The target is CopZ, a bacterial copper chaperone: MGERKMVTLNITGMTCVACSNRIEKVLNKMDGVEANVNLAMEKATVQYDPAKQSIVDIQAKIEHLGYGVATEKVTLDIESMTCAACAAGIEKGLARMEGGQRVN

The starting design is a 78-residue minibinder: DMLVTLRVAGRTVDLVAQDEEPDRDEVPTPAGTVELVVFRRDGRNYLRLTQNGRTATFEISPYFTEARANGFIVRRNQ

Structure prediction before any mutation:
Amino acid sequence: MGERKMVTLNITGMTCVACSNRIEKVLNKMDGVEANVNLAMEKATVQYDPAKQSIVDIQAKIEHLGYGVATEKVTLDIESMTCAACAAGIEKGLARMEGGQRVN
Amino acid sequence: DMLVTLRVAGRTVDLVAQDEEPDRDEVPTPAGTVELVVFRRDGRNYLRLTQNGRTATFEISPYFTEARANGFIVRRNQ
């Protein structure tokens, strides 16, 4: 039963203990969130219940307070195409191209 | 670490690509459950997708816009 996830976020704009304490306090008020903010490392370690909060919500809260989240982020849209009419044995394998990925 | 938001079958899943252990989740769809695994290896971030026994692995890079493999299409939204 792994209900909680843990993530470490890089935070920008924390310049003093008051900044880190404010972020920590606000995050710990979020339902299902337990956060520790380390000023010297410029990081927030956050445990959260994914049924109650998403990492996007946590990041947005930090940004709403006026701080940056420098941890790399990406949003990917995934489609799964099942070709039930294609009986021509699509071979399994990593279809891979060098560099910037455009694969078949 | 990289924060990876995956949008599939009308659902949104947030995973973390990190060195420690792969982060994973599953999304049920009418065509079969999609397993989503993100992991970091040698400083590079990867997404592995599995559905109905077919698997594809994609490197997540900051400059790609679309990648396709083995019946999956992955588009970078941001």

The site centres on the target strand from Glu72 to Ser80, which pairs backbone to backbone with the binder's first and last strands. Target Val74, Leu76 and Ile78 offer hydrophobic side chains, and Asp77 and Glu79 offer negative charge. Nearby lies a second target surface, around Val7, Leu9 and Ile55. All structures and outcomes here are computed, and none has been tested experimentally. Each mutant of the binder is compared with the best design so far, the incumbent.

V16W likely makes the binder tighter than the starting design. Valine reaches only target Val7, whereas tryptophan also meets Leu9, Ile55 and Thr71 and hydrogen-bonds to the Thr8 backbone. The pose shifts, and binder Leu3 gives up target Leu9 and Ile55. The large ring probably fills this hydrophobic patch better, and the mutant becomes the incumbent.

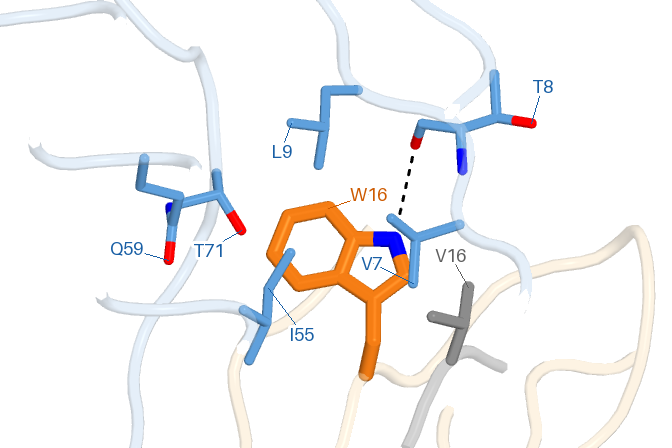
V16W beside target Val7, Thr8, Leu9, Ile55, Gln59 and Thr71, with the old side chain gray, the new one orange and target residues blue. These views use one predicted model apiece and draw its polar contacts as dashes; the text counts only contacts that most of the models share.

R76F brings a large predicted loss in complex formation. Binder Arg76 lies against target Val74 and Leu76, so phenylalanine might seem suitable, yet the mutant cannot be placed reliably on the target. Arginine may work because its flexible stem covers these residues while its charged tip stays solvated.

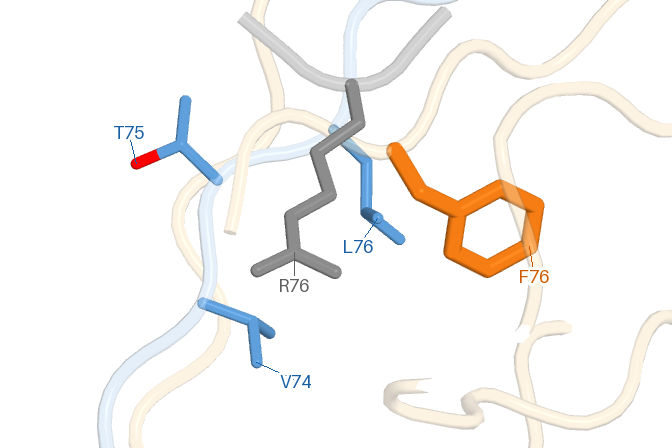
R76F with target Val74, Thr75 and Leu76.

With E21D/R54K, the binder is a weaker predicted hit than the incumbent. The shorter aspartate only grazes target Met6, where glutamate rested, and lysine lacks arginine's hydrogen bond to the target Met81 backbone. Both swaps keep the charge but shorten the reach, and either could be responsible.

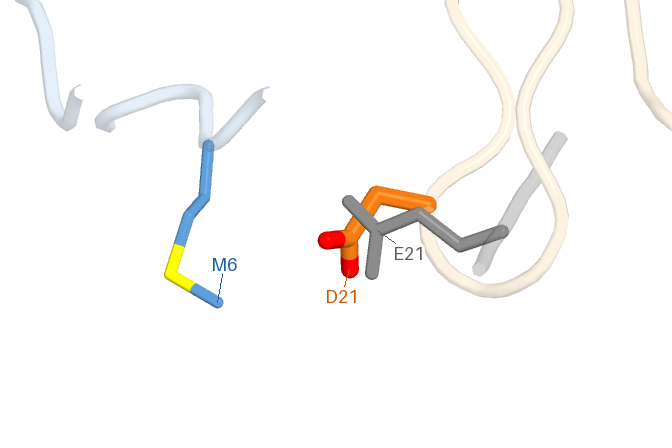
E21D next to target Met6.

D14Y outperforms the incumbent in the prediction and replaces it. Both side chains touch target Val56, but an aromatic ring is presumably a better neighbour for valine than a carboxylate, which is costly to shield from water.

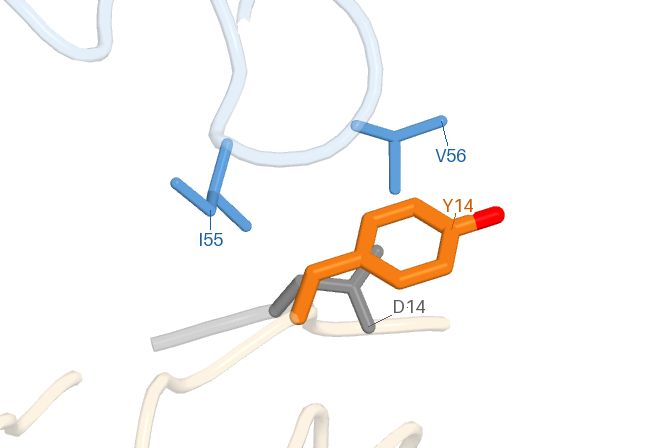
D14Y alongside target Ile55 and Val56.

In the G71N mutant, predicted recognition of the target is poorer. The backbone hydrogen bond with target Met81 survives, but binder Trp16 and Gln18 lose theirs to the target Thr8 backbone. The local contacts do not explain this distant change.

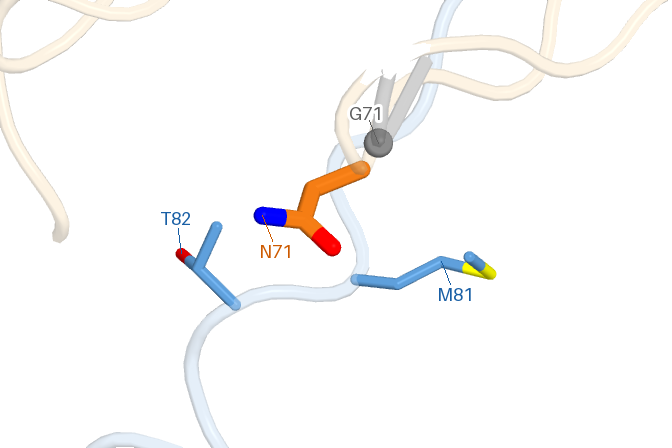
G71N near target Met81 and Thr82.

L15Q/G32H likely makes the binder much looser, and no dependable pose emerges. Binder Leu15 only brushes target Lys5 and Gly32 has no regular partner, so the trouble may lie in the binder's own fold, through losing either a strand leucine or a loop glycine.

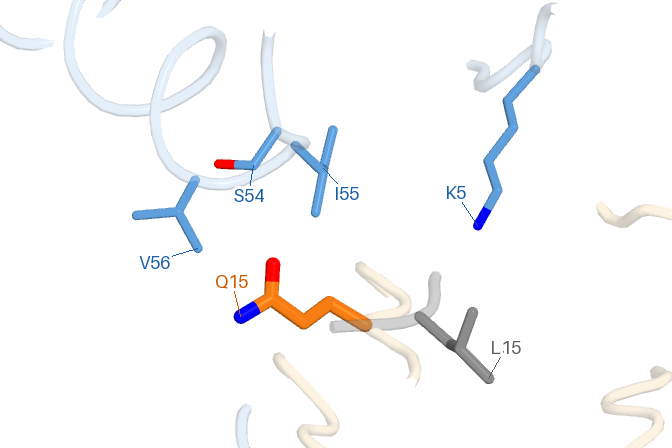
L15Q, laid onto the earlier design's pose, with target Lys5, Ser54, Ile55 and Val56.

L6I makes essentially no difference to predicted complex formation, so the incumbent stays. Leucine touches target Leu76 and Ile78, and isoleucine keeps only Ile78. Binder Val4 picks up target Leu76, which may compensate.

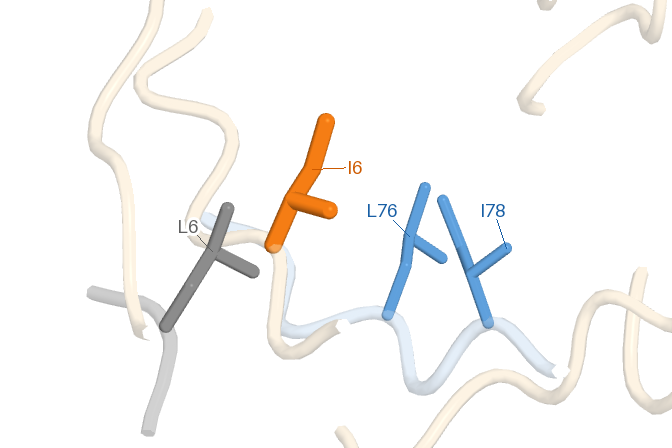
L6I facing target Leu76 and Ile78.

W16V/Q18N gives a far weaker predicted hit. Of tryptophan's target partners, valine retains only Val7. Asparagine, shorter than glutamine, loses the hydrogen bonds to the target Met6 and Thr8 backbone and the contact with Val7. This mutant alone cannot apportion the damage.

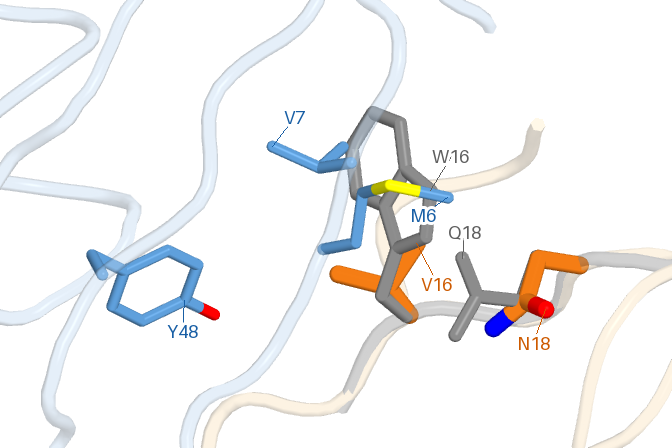
W16V/Q18N with target Met6, Val7 and Tyr48, the old binder laid onto the new pose.

W16V on its own is predicted to underperform the incumbent by a wide margin. Valine touches target Val7 and Ile55 but misses Leu9, Thr71 and the Thr8 backbone, and binder Asp1 and Gln18 also lose hydrogen bonds. Removing the tryptophan is therefore enough for a large loss, perhaps because it steadies this whole side of the interface.

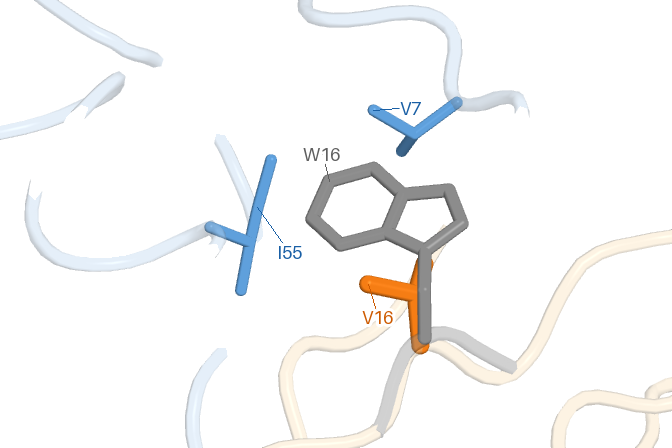
W16V with target Val7 and Ile55, the old binder laid onto the new pose.

With W16V/N52D, modelled recognition is much poorer. The pose shifts and valine is left with target Val7. Binder position 52 has no lasting target contact as either residue, so the missing tryptophan is a sufficient explanation.

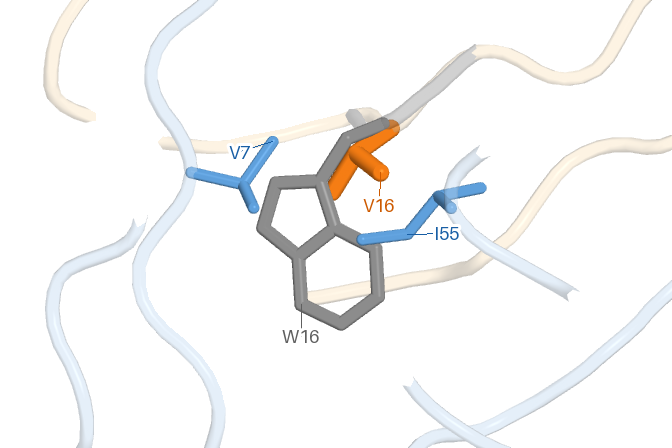
W16V from this pair, with target Val7 and Ile55 and the old binder laid onto the new pose.

R75K likely leaves the binder neither tighter nor looser, and is not kept. Lysine preserves the salt bridge to target Glu79 and the backbone pairing with Asp77, so either positive side chain seems to serve.

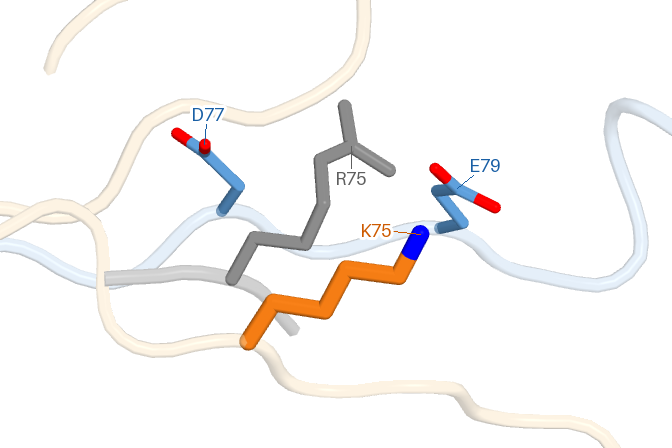
R75K opposite target Asp77 and Glu79.

V34F/G71N yields a predicted gain in complex formation and becomes the incumbent. Valine had no consistent target contact, but phenylalanine reaches target Ile78 and Ser80. Asparagine keeps the backbone bond with target Met81 and now touches Thr82. Since G71N alone was unfavorable, the new hydrophobic cover from binder Phe34 is the likelier cause, though the two may cooperate.

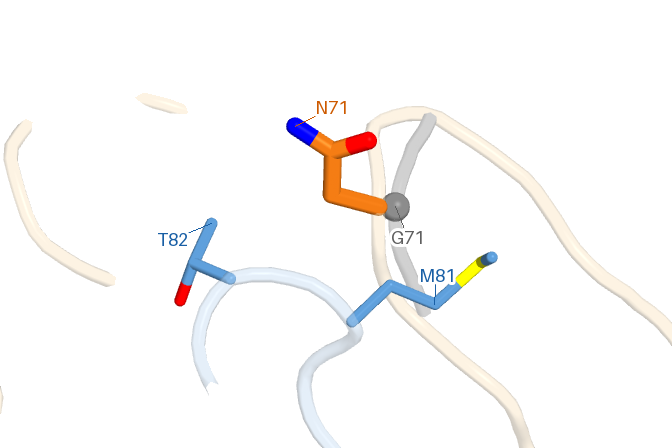
G71N from this pair, near target Met81 and Thr82.

The binder with W16V/N71G is a much weaker hit in the prediction. Valine again holds only target Val7 and Ile55, glycine drops target Thr82, and binder Glu20 and Glu21 leave target Met6. The result matches W16V alone, so it says little about position 71.

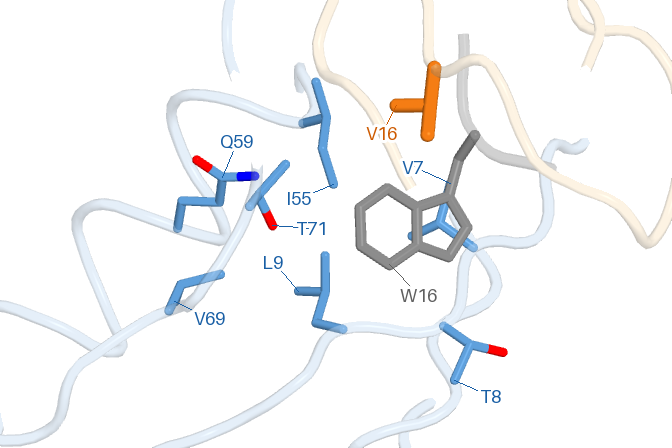
W16V amid target Val7, Thr8, Leu9, Ile55, Gln59, Val69 and Thr71.

F64M is predicted to underperform the incumbent. Methionine still meets target Leu76, so the contacts give no clear reason. A rigid ring may fit the leucine better than a flexible chain.

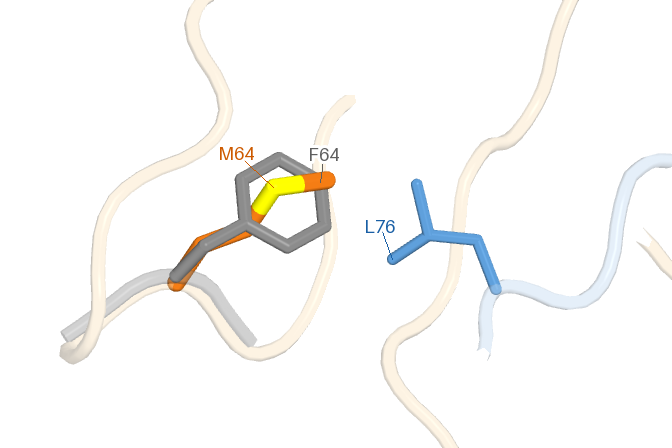
F64M with target Leu76, the old binder laid onto the new pose.

In the D1P/N77Q mutant, predicted recognition is better, and it takes over as the incumbent. Proline keeps aspartate's backbone bonds to target Thr71 and Glu72, while glutamine stays paired with target Thr75 but gives up Asp77. Elsewhere, binder Trp16 gains target Gln59, and binder Asn71 adds a hydrogen bond to the target Met81 backbone. Removing a negative side chain near target Glu72 might help, but neither mutation is tested alone.

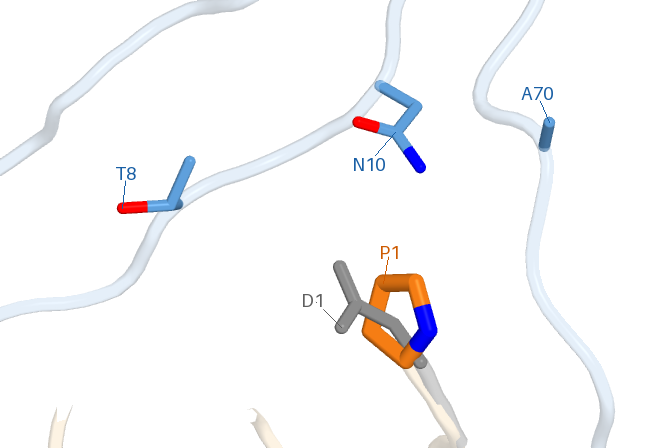
D1P with target Thr8, Asn10 and Ala70, the old binder laid onto the new pose.

R54Y/I60W likely loosens the binder considerably. Binder position 54 now has no stable target contact as either residue, and tryptophan at 60 meets the same target Val74 and Leu76 as isoleucine. However, binder Pro1 loses its pairing with target Glu72, and binder Trp16 loses target Gln59 and its Thr8 bond. The added bulk may displace the binder, though the tyrosine could contribute too.

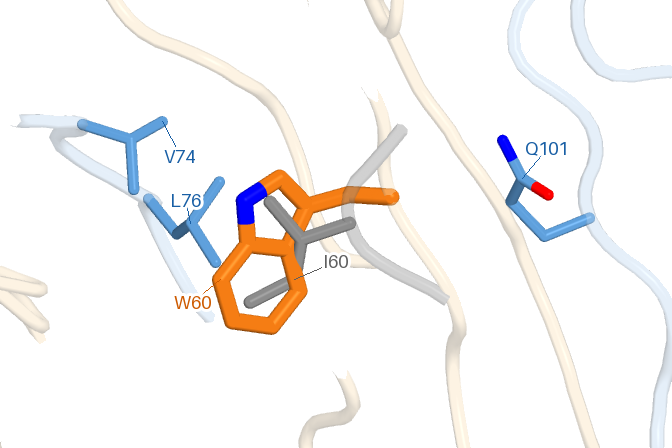
I60W with target Val74, Leu76 and Gln101, the old binder laid onto the new pose.

Y14N causes a predicted loss in complex formation. Asparagine still touches target Val56, as aspartate did. With a neutral and a charged small residue both trailing tyrosine, the ring itself seems to matter, beyond simply removing the charge.

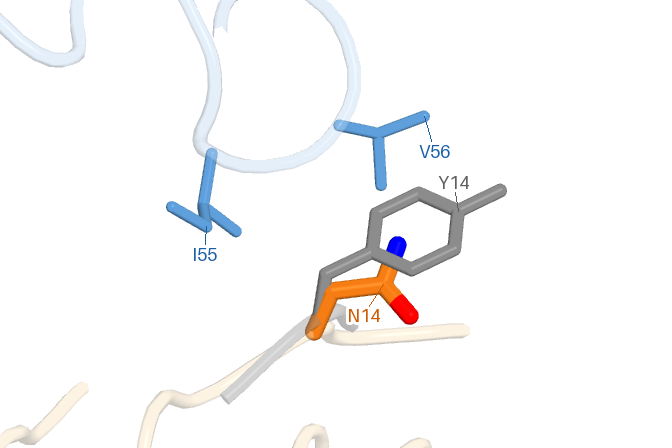
Y14N alongside target Ile55 and Val56.

L47P/F64M makes for a far weaker predicted hit. Binder Leu47 only skims target Leu76 and Ile78. Proline does contact Leu76, but methionine at 64 now hardly does. F64M alone cost less, in an earlier background, so proline probably adds damage by removing a backbone hydrogen-bond donor from a binder strand.

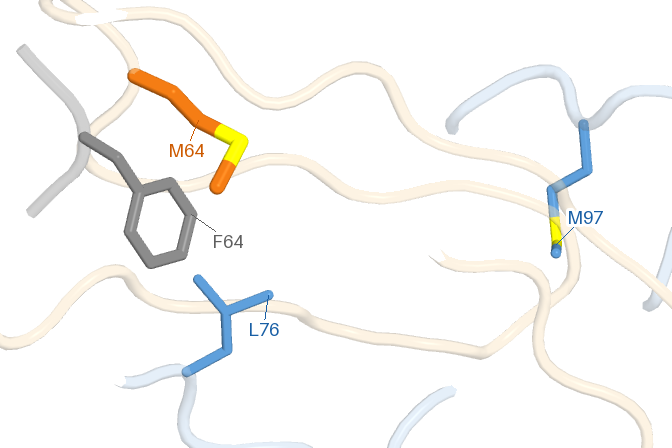
F64M from this pair, with target Leu76 and Met97.

E20Y/E59V is predicted to fall far short of the incumbent, with no trustworthy pose. Binder Glu20 had rested against target Met6 and Thr8, while binder Glu59 had no persistent partner. Without a reliable complex, the cause remains unclear.

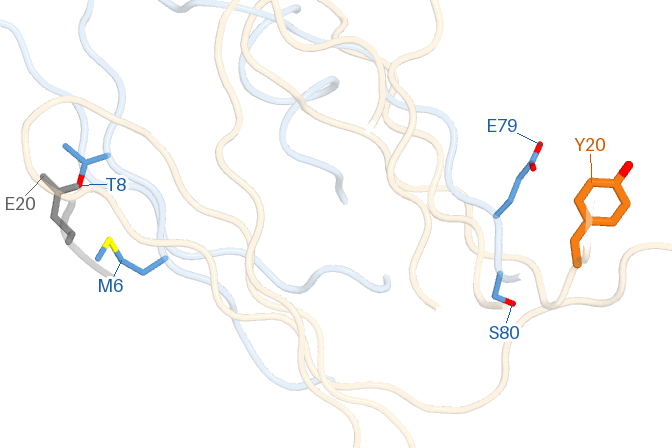
E20Y, laid onto the earlier design's pose, with target Met6, Thr8, Glu79 and Ser80.

The best design carries D1P/D14Y/V16W/V34F/G71N/N77Q. It has a confidently modelled interface and is predicted to bind far better than the start: PMLVTLRVAGRTVYLWAQDEEPDRDEVPTPAGTFELVVFRRDGRNYLRLTQNGRTATFEISPYFTEARANNFIVRRQQ

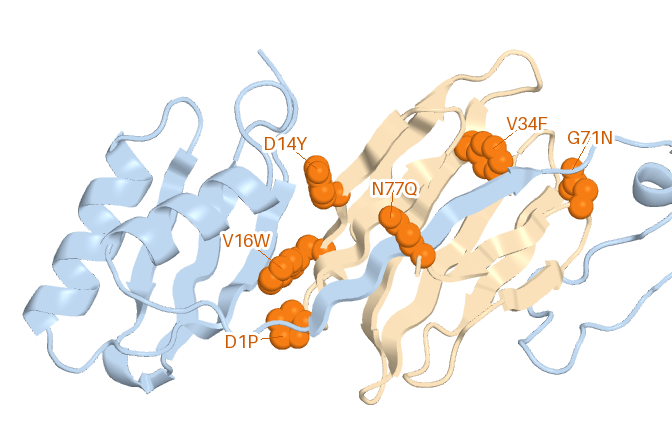
The final complex, with the target pale blue, the binder pale orange and the side chains that differ from the start as orange spheres.

For this target, the predictions favor a binder that pairs with the Glu72 to Ser80 strand and covers the hydrophobic surfaces along and beside it. The best evidence is for tryptophan at binder position 16, over target Val7, Leu9 and Ile55, followed by tyrosine at 14 against target Val56. Phenylalanine is preferred at 64 against target Leu76, and probably at 34 against target Ile78. Binder position 6 accepts leucine or isoleucine, and 75 accepts arginine or lysine opposite target Glu79.

The predictions argue against small side chains at binder positions 14 and 16, methionine at 64 and phenylalanine in place of Arg76. On weaker evidence from paired mutations, they also discourage shortening binder Gln18 or Glu21, enlarging Ile60 and putting proline at 47. Extra bulk seems to pay where it reaches hydrophobic target surface that a smaller side chain covers poorly.